# Ranking minibinder variants against a fungal protein

The target is a putative gamma-glutamylcyclotransferase from Agaricales, possibly a single domain of it. Its binding site spans strands, helices and loops, which a 94-residue minibinder meets with four helices and one long strand.

Target sequence: MSTKKGTSQPRPLFLYGTLCVMPLLARALTGDSRKTREVETLVQAAYVKGYSRFSLYGKDYPAVIKHADTSVVDGLLLWPRNHSQRTKLDDFEGENGEVIDADMYLWDGDHDAVSKDGWDLHTFIQERLDDWLELFGGMELVGDDDKD

Starting binder: MEEHLKAVIARLERRVAAEAGTPEGARLADMLRLARKILAAVQAYGPPRTPDERVRFLARHRQGNTKKVVVRVEVLELGPEEFREYLRRVARLQ

Predicted starting complex, target first:
Amino acid sequence: MSTKKGTSQPRPLFLYGTLCVMPLLARALTGDSRKTREVETLVQAAYVKGYSRFSLYGKDYPAVIKHADTSVVDGLLLWPRNHSQRTKLDDFEGENGEVIDADMYLWDGDHDAVSKDGWDLHTFIQERLDDWLELFGGMELVGDDDKD
Amino acid sequence: MEEHLKAVIARLERRVAAEAGTPEGARLADMLRLARKILAAVQAYGPPRTPDERVRFLARHRQGNTKKVVVRVEVLELGPEEFREYLRRVARLQ
């Protein structure tokens, strides 16, 4: 249980890669890849300036790197579920067209691993999604399968 | 989670061997590397306990190759139909 009134509040997470695919996000959040309508209520359309998203050689997921000030990455802002009790009035008013501080995972590996090509989420969905759903499978269900 | 990961790893090991030297093999090998890192983390620290921790855990699935930063994002005000259209467009971003 996180403390919402204490010394810290979790920032929302900016999603730009494979977790922008609703079945995969649903698998991650609920354990059930079919609960896409439920998880859609936890995300907002958002973008970040000054970054670009590129494919990584030999990988299914992209890298985001610092780039030209005019560059944009379109994505999703995911709110922590522990916000639900206070999201009704205050957070919605703060989210209406405003700029919000968010966590994001920035590429910090070898530069030569990053291609100059944009990352194609559609191809990921068609060719790789099922493998990733399997890898992420059992996260919620494993806890249930322990029978406690 | 640990038992599930071990099963996935065993299947990935066989698929990597079968696809050696191909682009698909390279992607499978990376997935295998990640699955092993996830298993090691679960064995050392236990599985993520909350949905938020789980999503953040998965968002950094390239662990060791990303750093967490704070960025200023701009929210798009979309109605329900516009939002569903956006979800489809994000899925097709190049």
């Amino acid at each position: 249980m996180s403390t919402k009134k204490g010394t810290s509040q979790p920032r929302p997470l900016f999603l730009y890669g494979t977790l922008c695919v609703m079945p995969l996000l649903a698998r991650a959040l609920t354990g059930d890849s079919r609960k896409t309508r439920e998880v859609e209520t936890l995300v907002q359309a958002a973008y970040v300036k000054g970054y670009s998203r590129f494919s990584l050689y030999g990988k299914d997921y992209p890298a985001v790197i610092k780039h030209a000030d005019t560059s944009v990455v379109d994505g999703l802002l995911l709110w922590p579920r522990n916000h639900s009790q206070r999201t009704k009035l205050d957070d919605f008013e703060g989210e209406n067209g405003e700029v919000i501080d968010a966590d994001m995972y920035l590429w910090d590996g070898d530069h030569d691993a990053v291609s100059k090509d944009g990352w194609d989420l559609h191809t990921f969905i068609q060719e790789r999604l099922d493998d990733w759903l399997e890898l992420f499978g059992g996260m919620e269900l494993v806890g249930d399968d322990d029978k406690d | 989670m640990e038992e599930h990961l071990k099963a996935v790893i065993a299947r990935l090991e066989r698929r990597v061997a079968a696809e050696a030297g191909t682009p698909e093999g390279a992607r499978l090998a990376d997935m295998l590397r990640l699955a092993r890192k996830i298993l090691a983390a679960v064995q050392a620290y236990g599985p993520p306990r909350t949905p938020d921790e789980r999503v953040r855990f998965l968002a950094r699935h390239r662990q060791g190759n990303t750093k967490k930063v704070v960025v200023r994002v701009e929210v798009l005000e979309l109605g329900p139909e516009e939002f569903r259209e956006y979800l489809r467009r994000v899925a097709r971003l190049q």

All structures and binding effects here are predicted by computation, not measured in a laboratory. Each step mutates the parent, the best design so far. Residues belong to the binder unless marked as the target's.

## Step 1: R92G

Problem: Does the R92G variant lose or gain affinity relative to the parent?

Solution: It gains predicted affinity and becomes the parent. In the loop after helix 4, R92 only grazes target H122, and glycine likewise grazes target L121 and I125. A91 replaces L87 against target M22. Glycine may let the tail settle more comfortably, but the contacts offer no clear explanation.

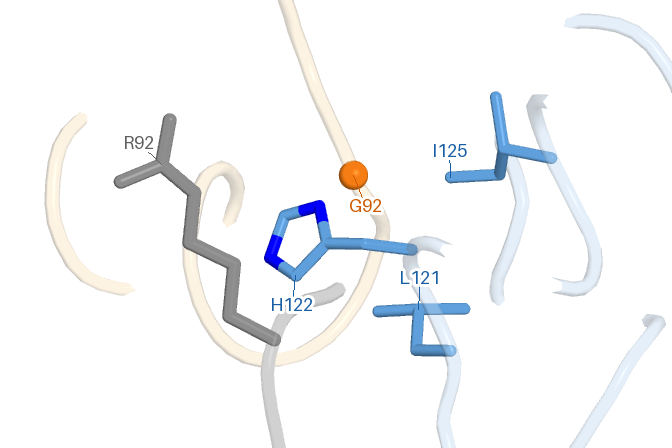
R92G near target L121, H122 and I125, with the old binder overlaid on the new pose, the old side chain gray, the new residue orange and target residues blue. Each close-up shows one of several predicted models, with close polar atoms joined by dashes; only those that persist from model to model count as bonds in the text.

## Step 2: K67W

Problem: After K67W, how well does this binder bind?

Solution: About as well as before, by prediction, so the parent stays. Either residue at this strand position makes a backbone hydrogen bond with target L106 and rests against target L106 and D108. Backbone pairing may matter more here than side-chain identity.

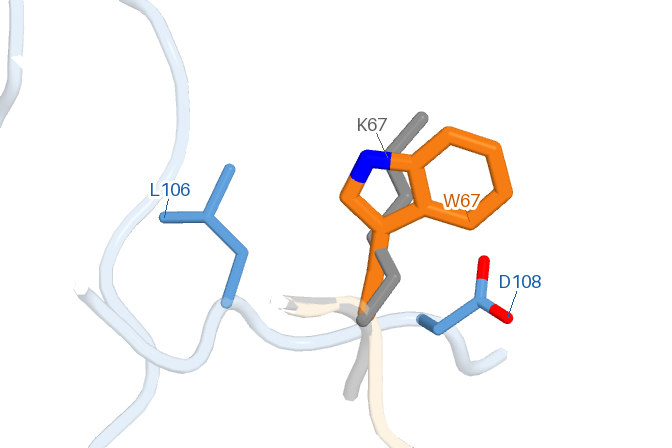
K67W beside target L106 and D108.

## Step 3: L5Y+L78G

Problem: What does L5Y+L78G do to affinity?

Solution: It lowers predicted affinity and is set aside. In helix 1, L5 only brushes target L135, whereas tyrosine lies against it and hydrogen-bonds to its backbone. In the loop after the strand, glycine loses L78's contact with target A45. Lost packing and a floppier loop may outweigh the new bond, though neither mutation is tested alone.

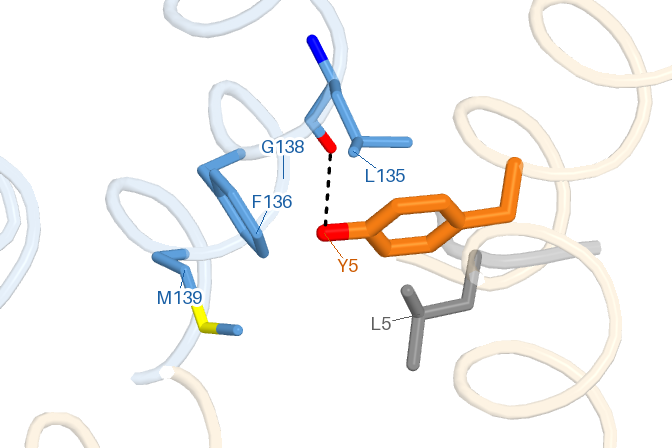
L5Y near target L135, F136, G138 and M139.

## Step 4: D30V

Problem: Does D30V help or hurt?

Solution: It hurts predicted binding, so D30 stays. This helix 2 aspartate forms a salt bridge with target K59 and a hydrogen bond with target Y61. Valine still touches that lysine but can make neither bond, suggesting that this target loop prefers a charged, hydrogen-bonding partner.

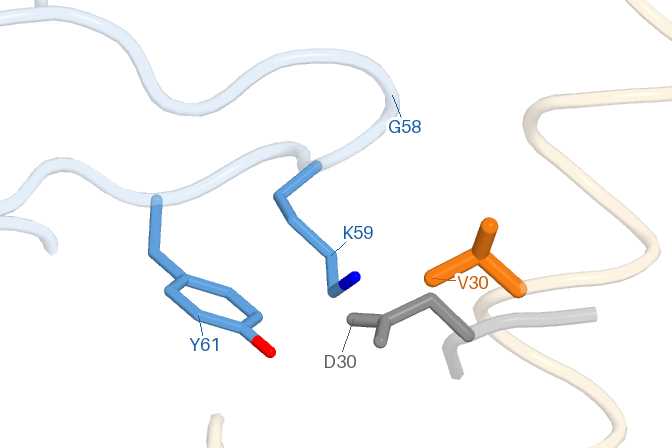
D30V with target G58, K59 and Y61.

## Step 5: D52N+E77L

Problem: Would swapping in D52N+E77L be an upgrade for binding?

Solution: No, the prediction is more of a wash, and the parent stands. In helix 3, N52 keeps the aspartate's contacts with target P80 and R81 and adds a hydrogen bond to target D148. In the loop, L77 touches target E95 as glutamate does, adding contact with target G94 and a backbone hydrogen bond to target N96. These extra contacts bring no evident net benefit.

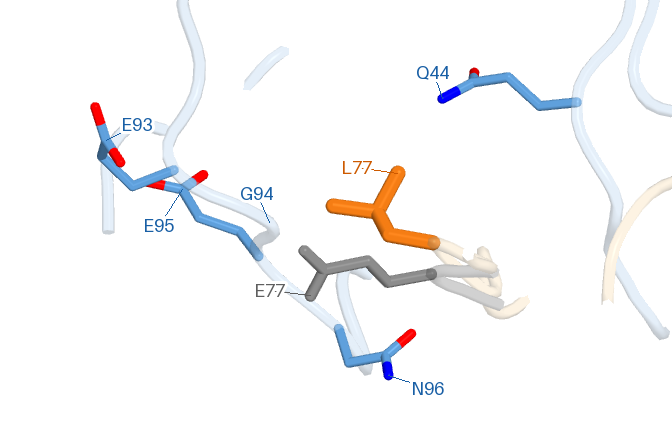
E77L near target Q44, E93, G94, E95 and N96.

## Step 6: V71F+Y86F

Problem: Is the V71F+Y86F variant a stronger binder?

Solution: No, it is predicted to be far weaker and is dropped. On the strand, F71 keeps valine's contacts with target V48, Y51 and M104 and reaches target L106, but nearby V73 loses target L77 and I100. In helix 4, F86 lacks the hydroxyl that bonds to the backbone of target A46 and G75. Crowding along the strand, the missing hydrogen bonds, or both could be responsible.

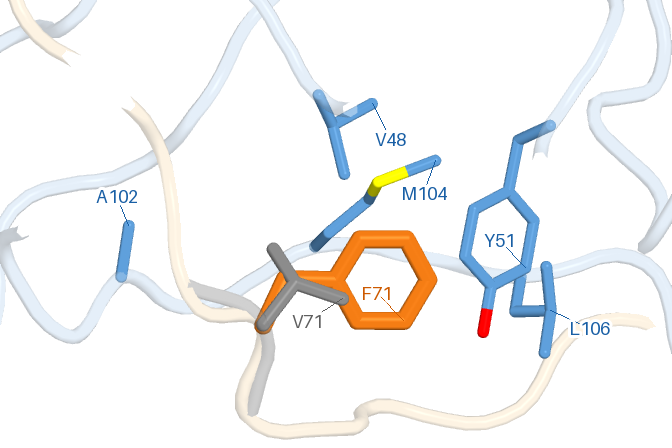
V71F among target V48, Y51, A102, M104 and L106.

## Step 7: E74L

Problem: Does E74L lose or gain affinity relative to the parent?

Solution: It loses predicted affinity, so E74 stays. Leucine preserves the strand's backbone pairing with target Y47 and lies against target Y47, K49 and V99. However, glutamate's side-chain hydrogen bond to target Y47 and salt bridge with target K49 disappear. Nonpolar contact seems a poor substitute.

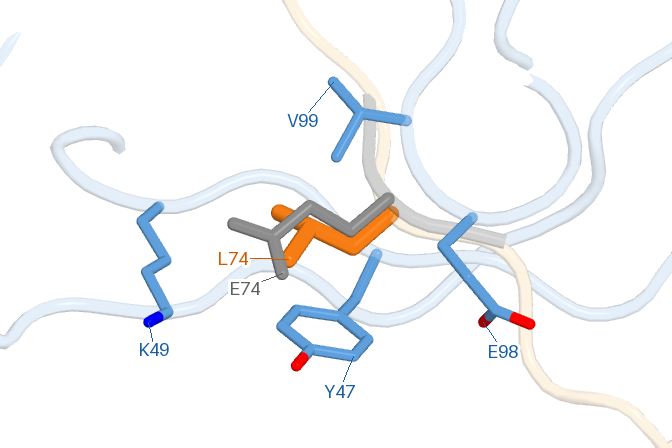
E74L beside target Y47, K49, E98 and V99.

## Step 8: R54I

Problem: After R54I, how well does this binder bind?

Solution: Less well, by prediction, and the parent remains. From helix 3, R54 hydrogen-bonds to the backbone of target A28 and L29 and leans on target M139. Isoleucine touches target F136 instead. Its short side chain cannot donate hydrogen bonds, which plausibly explains the decline.

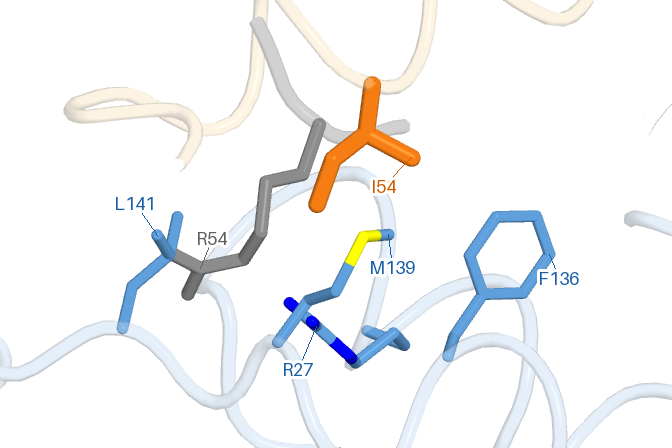
R54I near target R27, F136, M139 and L141, with the old binder overlaid on the new pose.

## Step 9: L28N

Problem: What does L28N do to affinity?

Solution: Nothing meaningful; predicted affinity holds steady, and L28 stays. This helix 2 leucine only skims target R128 and D131, while asparagine hydrogen-bonds to that arginine. Such a bond may merely replace one with water.

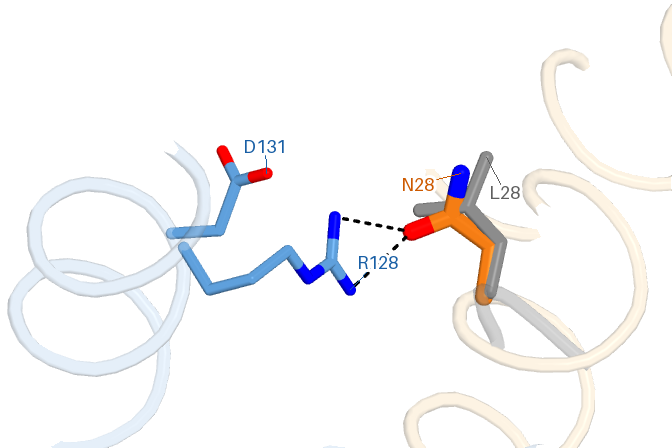
L28N beside target R128 and D131.

## Step 10: R84Y

Problem: Does R84Y help or hurt?

Solution: Neither, in the prediction, so the parent is unchanged. In helix 4, R84 forms a salt bridge with target E40 but also sits near the positive target R37. Tyrosine hardly reaches the glutamate. Losing an attraction and a repulsion together may balance out.

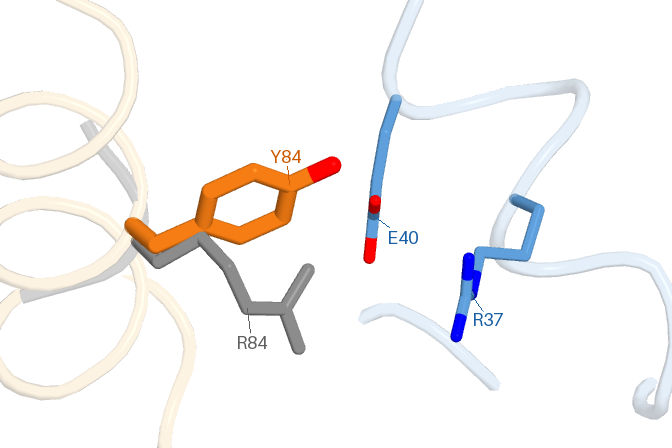
R84Y with target R37 and E40.

## Step 11: R56A+L58I

Problem: Suppose R56A+L58I is swapped in. Is that an upgrade?

Solution: No, modelled binding is about level, and neither mutation is kept. In helix 3, alanine gives up R56's salt bridge with target D103, hydrogen bond to the backbone of target R11 and contact with target L13. I58 retains target F136 and M139 and adds target L19 and A28, while K68 picks up a salt bridge with target D103. Either these gains compensate or R56 contributes little.

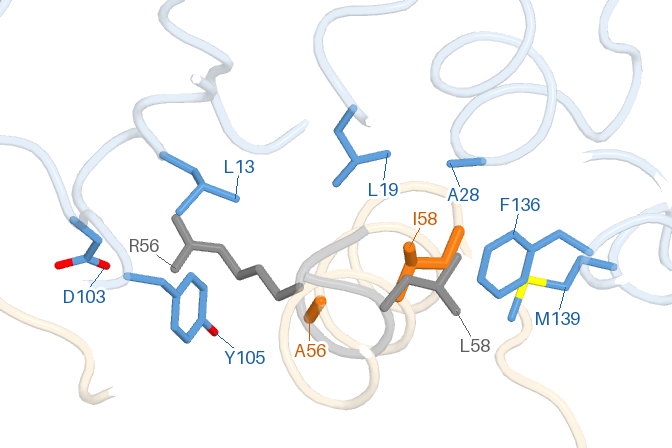
R56A+L58I among target L13, L19, A28, D103, Y105, F136 and M139.

## Step 12: R56W

Problem: Is the R56W variant a stronger binder?

Solution: No, it is expected to bind about as well, and the parent stands. Tryptophan loses the same arginine contacts and only brushes target Y105. With no second mutation to compensate, this suggests that R56 is dispensable despite looking well connected.

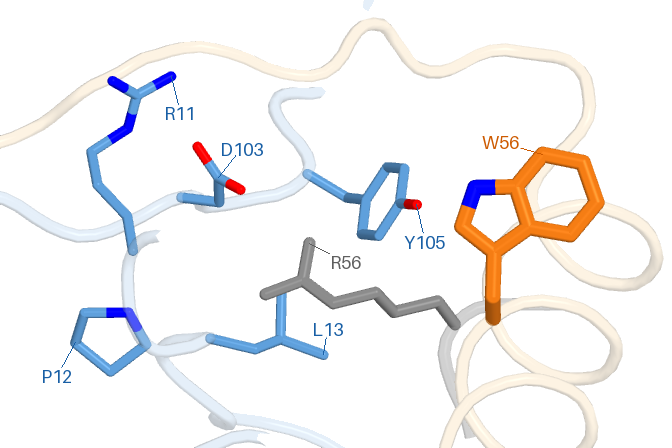
R56W near target R11, P12, L13, D103 and Y105.

## Step 13: D30L

Problem: Relative to the parent, does D30L lose or gain affinity?

Solution: It loses a great deal of predicted affinity and is discarded. Leucine touches only target G58, forfeiting aspartate's bonds to target K59 and Y61. R27 also loses its salt bridge with target D60. As with D30V, a nonpolar side chain appears to disrupt the polar network along this target loop.

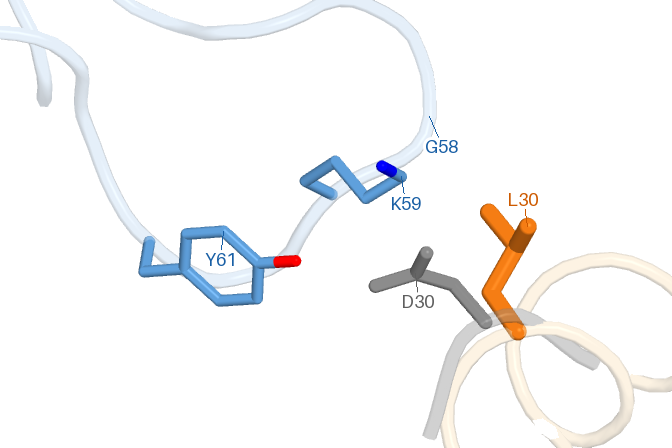
D30L with target G58, K59 and Y61.

## Step 14: V69E+V70R

Problem: After V69E+V70R, how well does this binder bind?

Solution: Probably about as well, the prediction says, so the parent stays. E69 keeps the strand's backbone bond with target M104, trading valine's packing against that residue for a hydrogen bond to target Y51. R70, like valine, touches target R11 and D101, but brings positive charge near that arginine. The preserved backbone pairing may explain the tolerance.

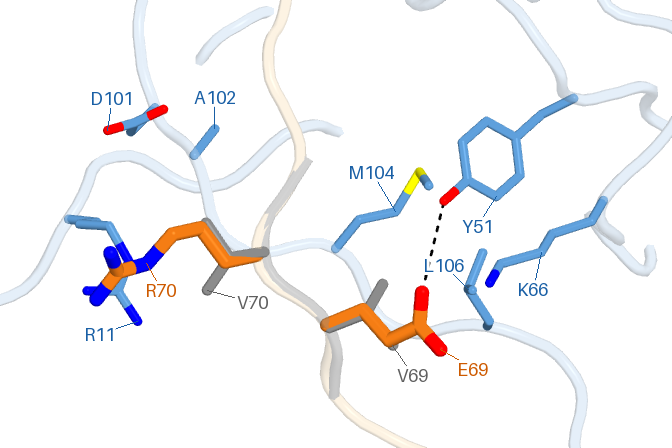
V69E+V70R near target R11, Y51, D101, M104 and L106.

## Step 15: L34I+I38M

Problem: What does L34I+I38M do to affinity?

Solution: It raises predicted affinity, and both mutations join R92G in the new parent. In helix 2, residue 34 touches target Y61 before and after. I38 has no consistent target contact, whereas the longer methionine reaches target L135. L58 also gains contact with target A28. Added hydrophobic packing is a plausible cause, but neither mutation can be credited alone.

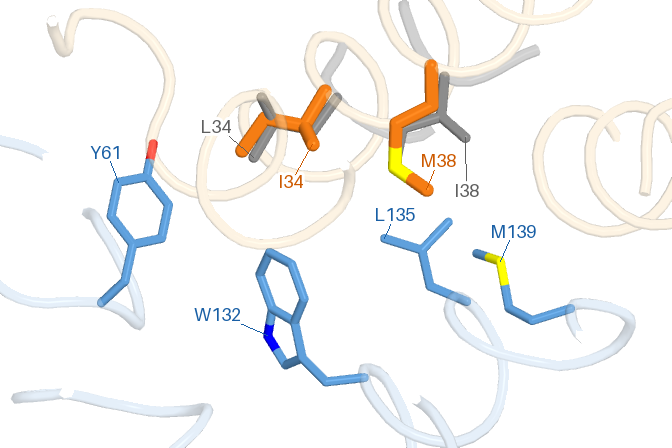
L34I+I38M with target Y61, W132, L135 and M139.

## Step 16: R54V+R56Y

Problem: Does R54V+R56Y help or hurt?

Solution: It hurts predicted binding and is not kept. V54 touches target A28 and M139 but loses arginine's hydrogen bonds to the backbone of target A28 and L29. Y56 retains most of R56's contacts, with a hydrogen bond replacing the salt bridge to target D103. Steps 8 and 12 make position 54 the likelier cause, although R54V is not tested alone.

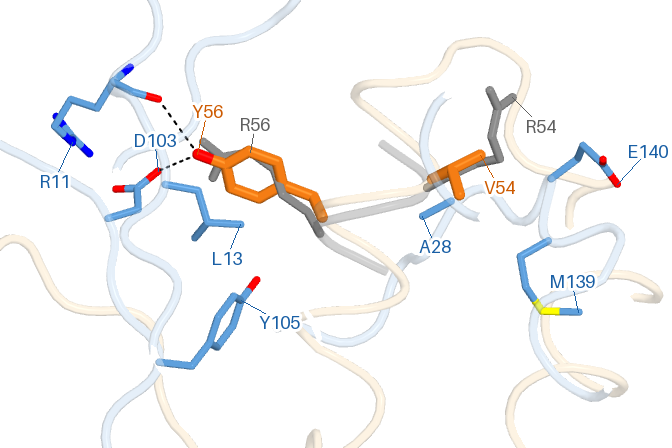
R54V+R56Y near target R11, L13, A28, D103 and M139.

## What this target wants from a binder

The best design is R92G+L34I+I38M, predicted to bind far better than the start.

Final binder: MEEHLKAVIARLERRVAAEAGTPEGARLADMLRIARKMLAAVQAYGPPRTPDERVRFLARHRQGNTKKVVVRVEVLELGPEEFREYLRRVAGLQ

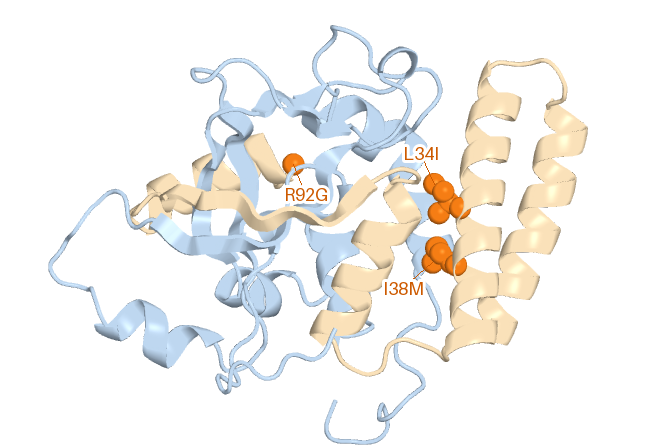
The whole final complex, with the target pale blue, the binder pale orange and side chains that differ from the start as orange spheres.

The predictions most clearly favor matched polar side chains: aspartate at 30 for target K59 and Y61, arginine at 54 for the backbone of target A28 and L29, and glutamate at 74 for target Y47 and K49. They argue against nonpolar replacements at all three.

In the modelled complex, the binder's strand pairs with target strands through its backbone, while M31, V55, L58 and V73 cover hydrophobic surface. The predictions favor keeping compact V71 together with hydroxyl-bearing Y86, avoiding phenylalanine at both. They also favor leucines at 5 and 78 over tyrosine and glycine, and hydrophobic I34 with M38. Each of these preferences rests on paired mutations, whereas glycine at 92 is favored on its own.

The substitutions tried alone at 28, 56, 67 and 84 leave predicted binding about level. Overall, the predictions favor preserving the key polar contacts and extending hydrophobic packing where it fits, without assuming that every added contact is a gain.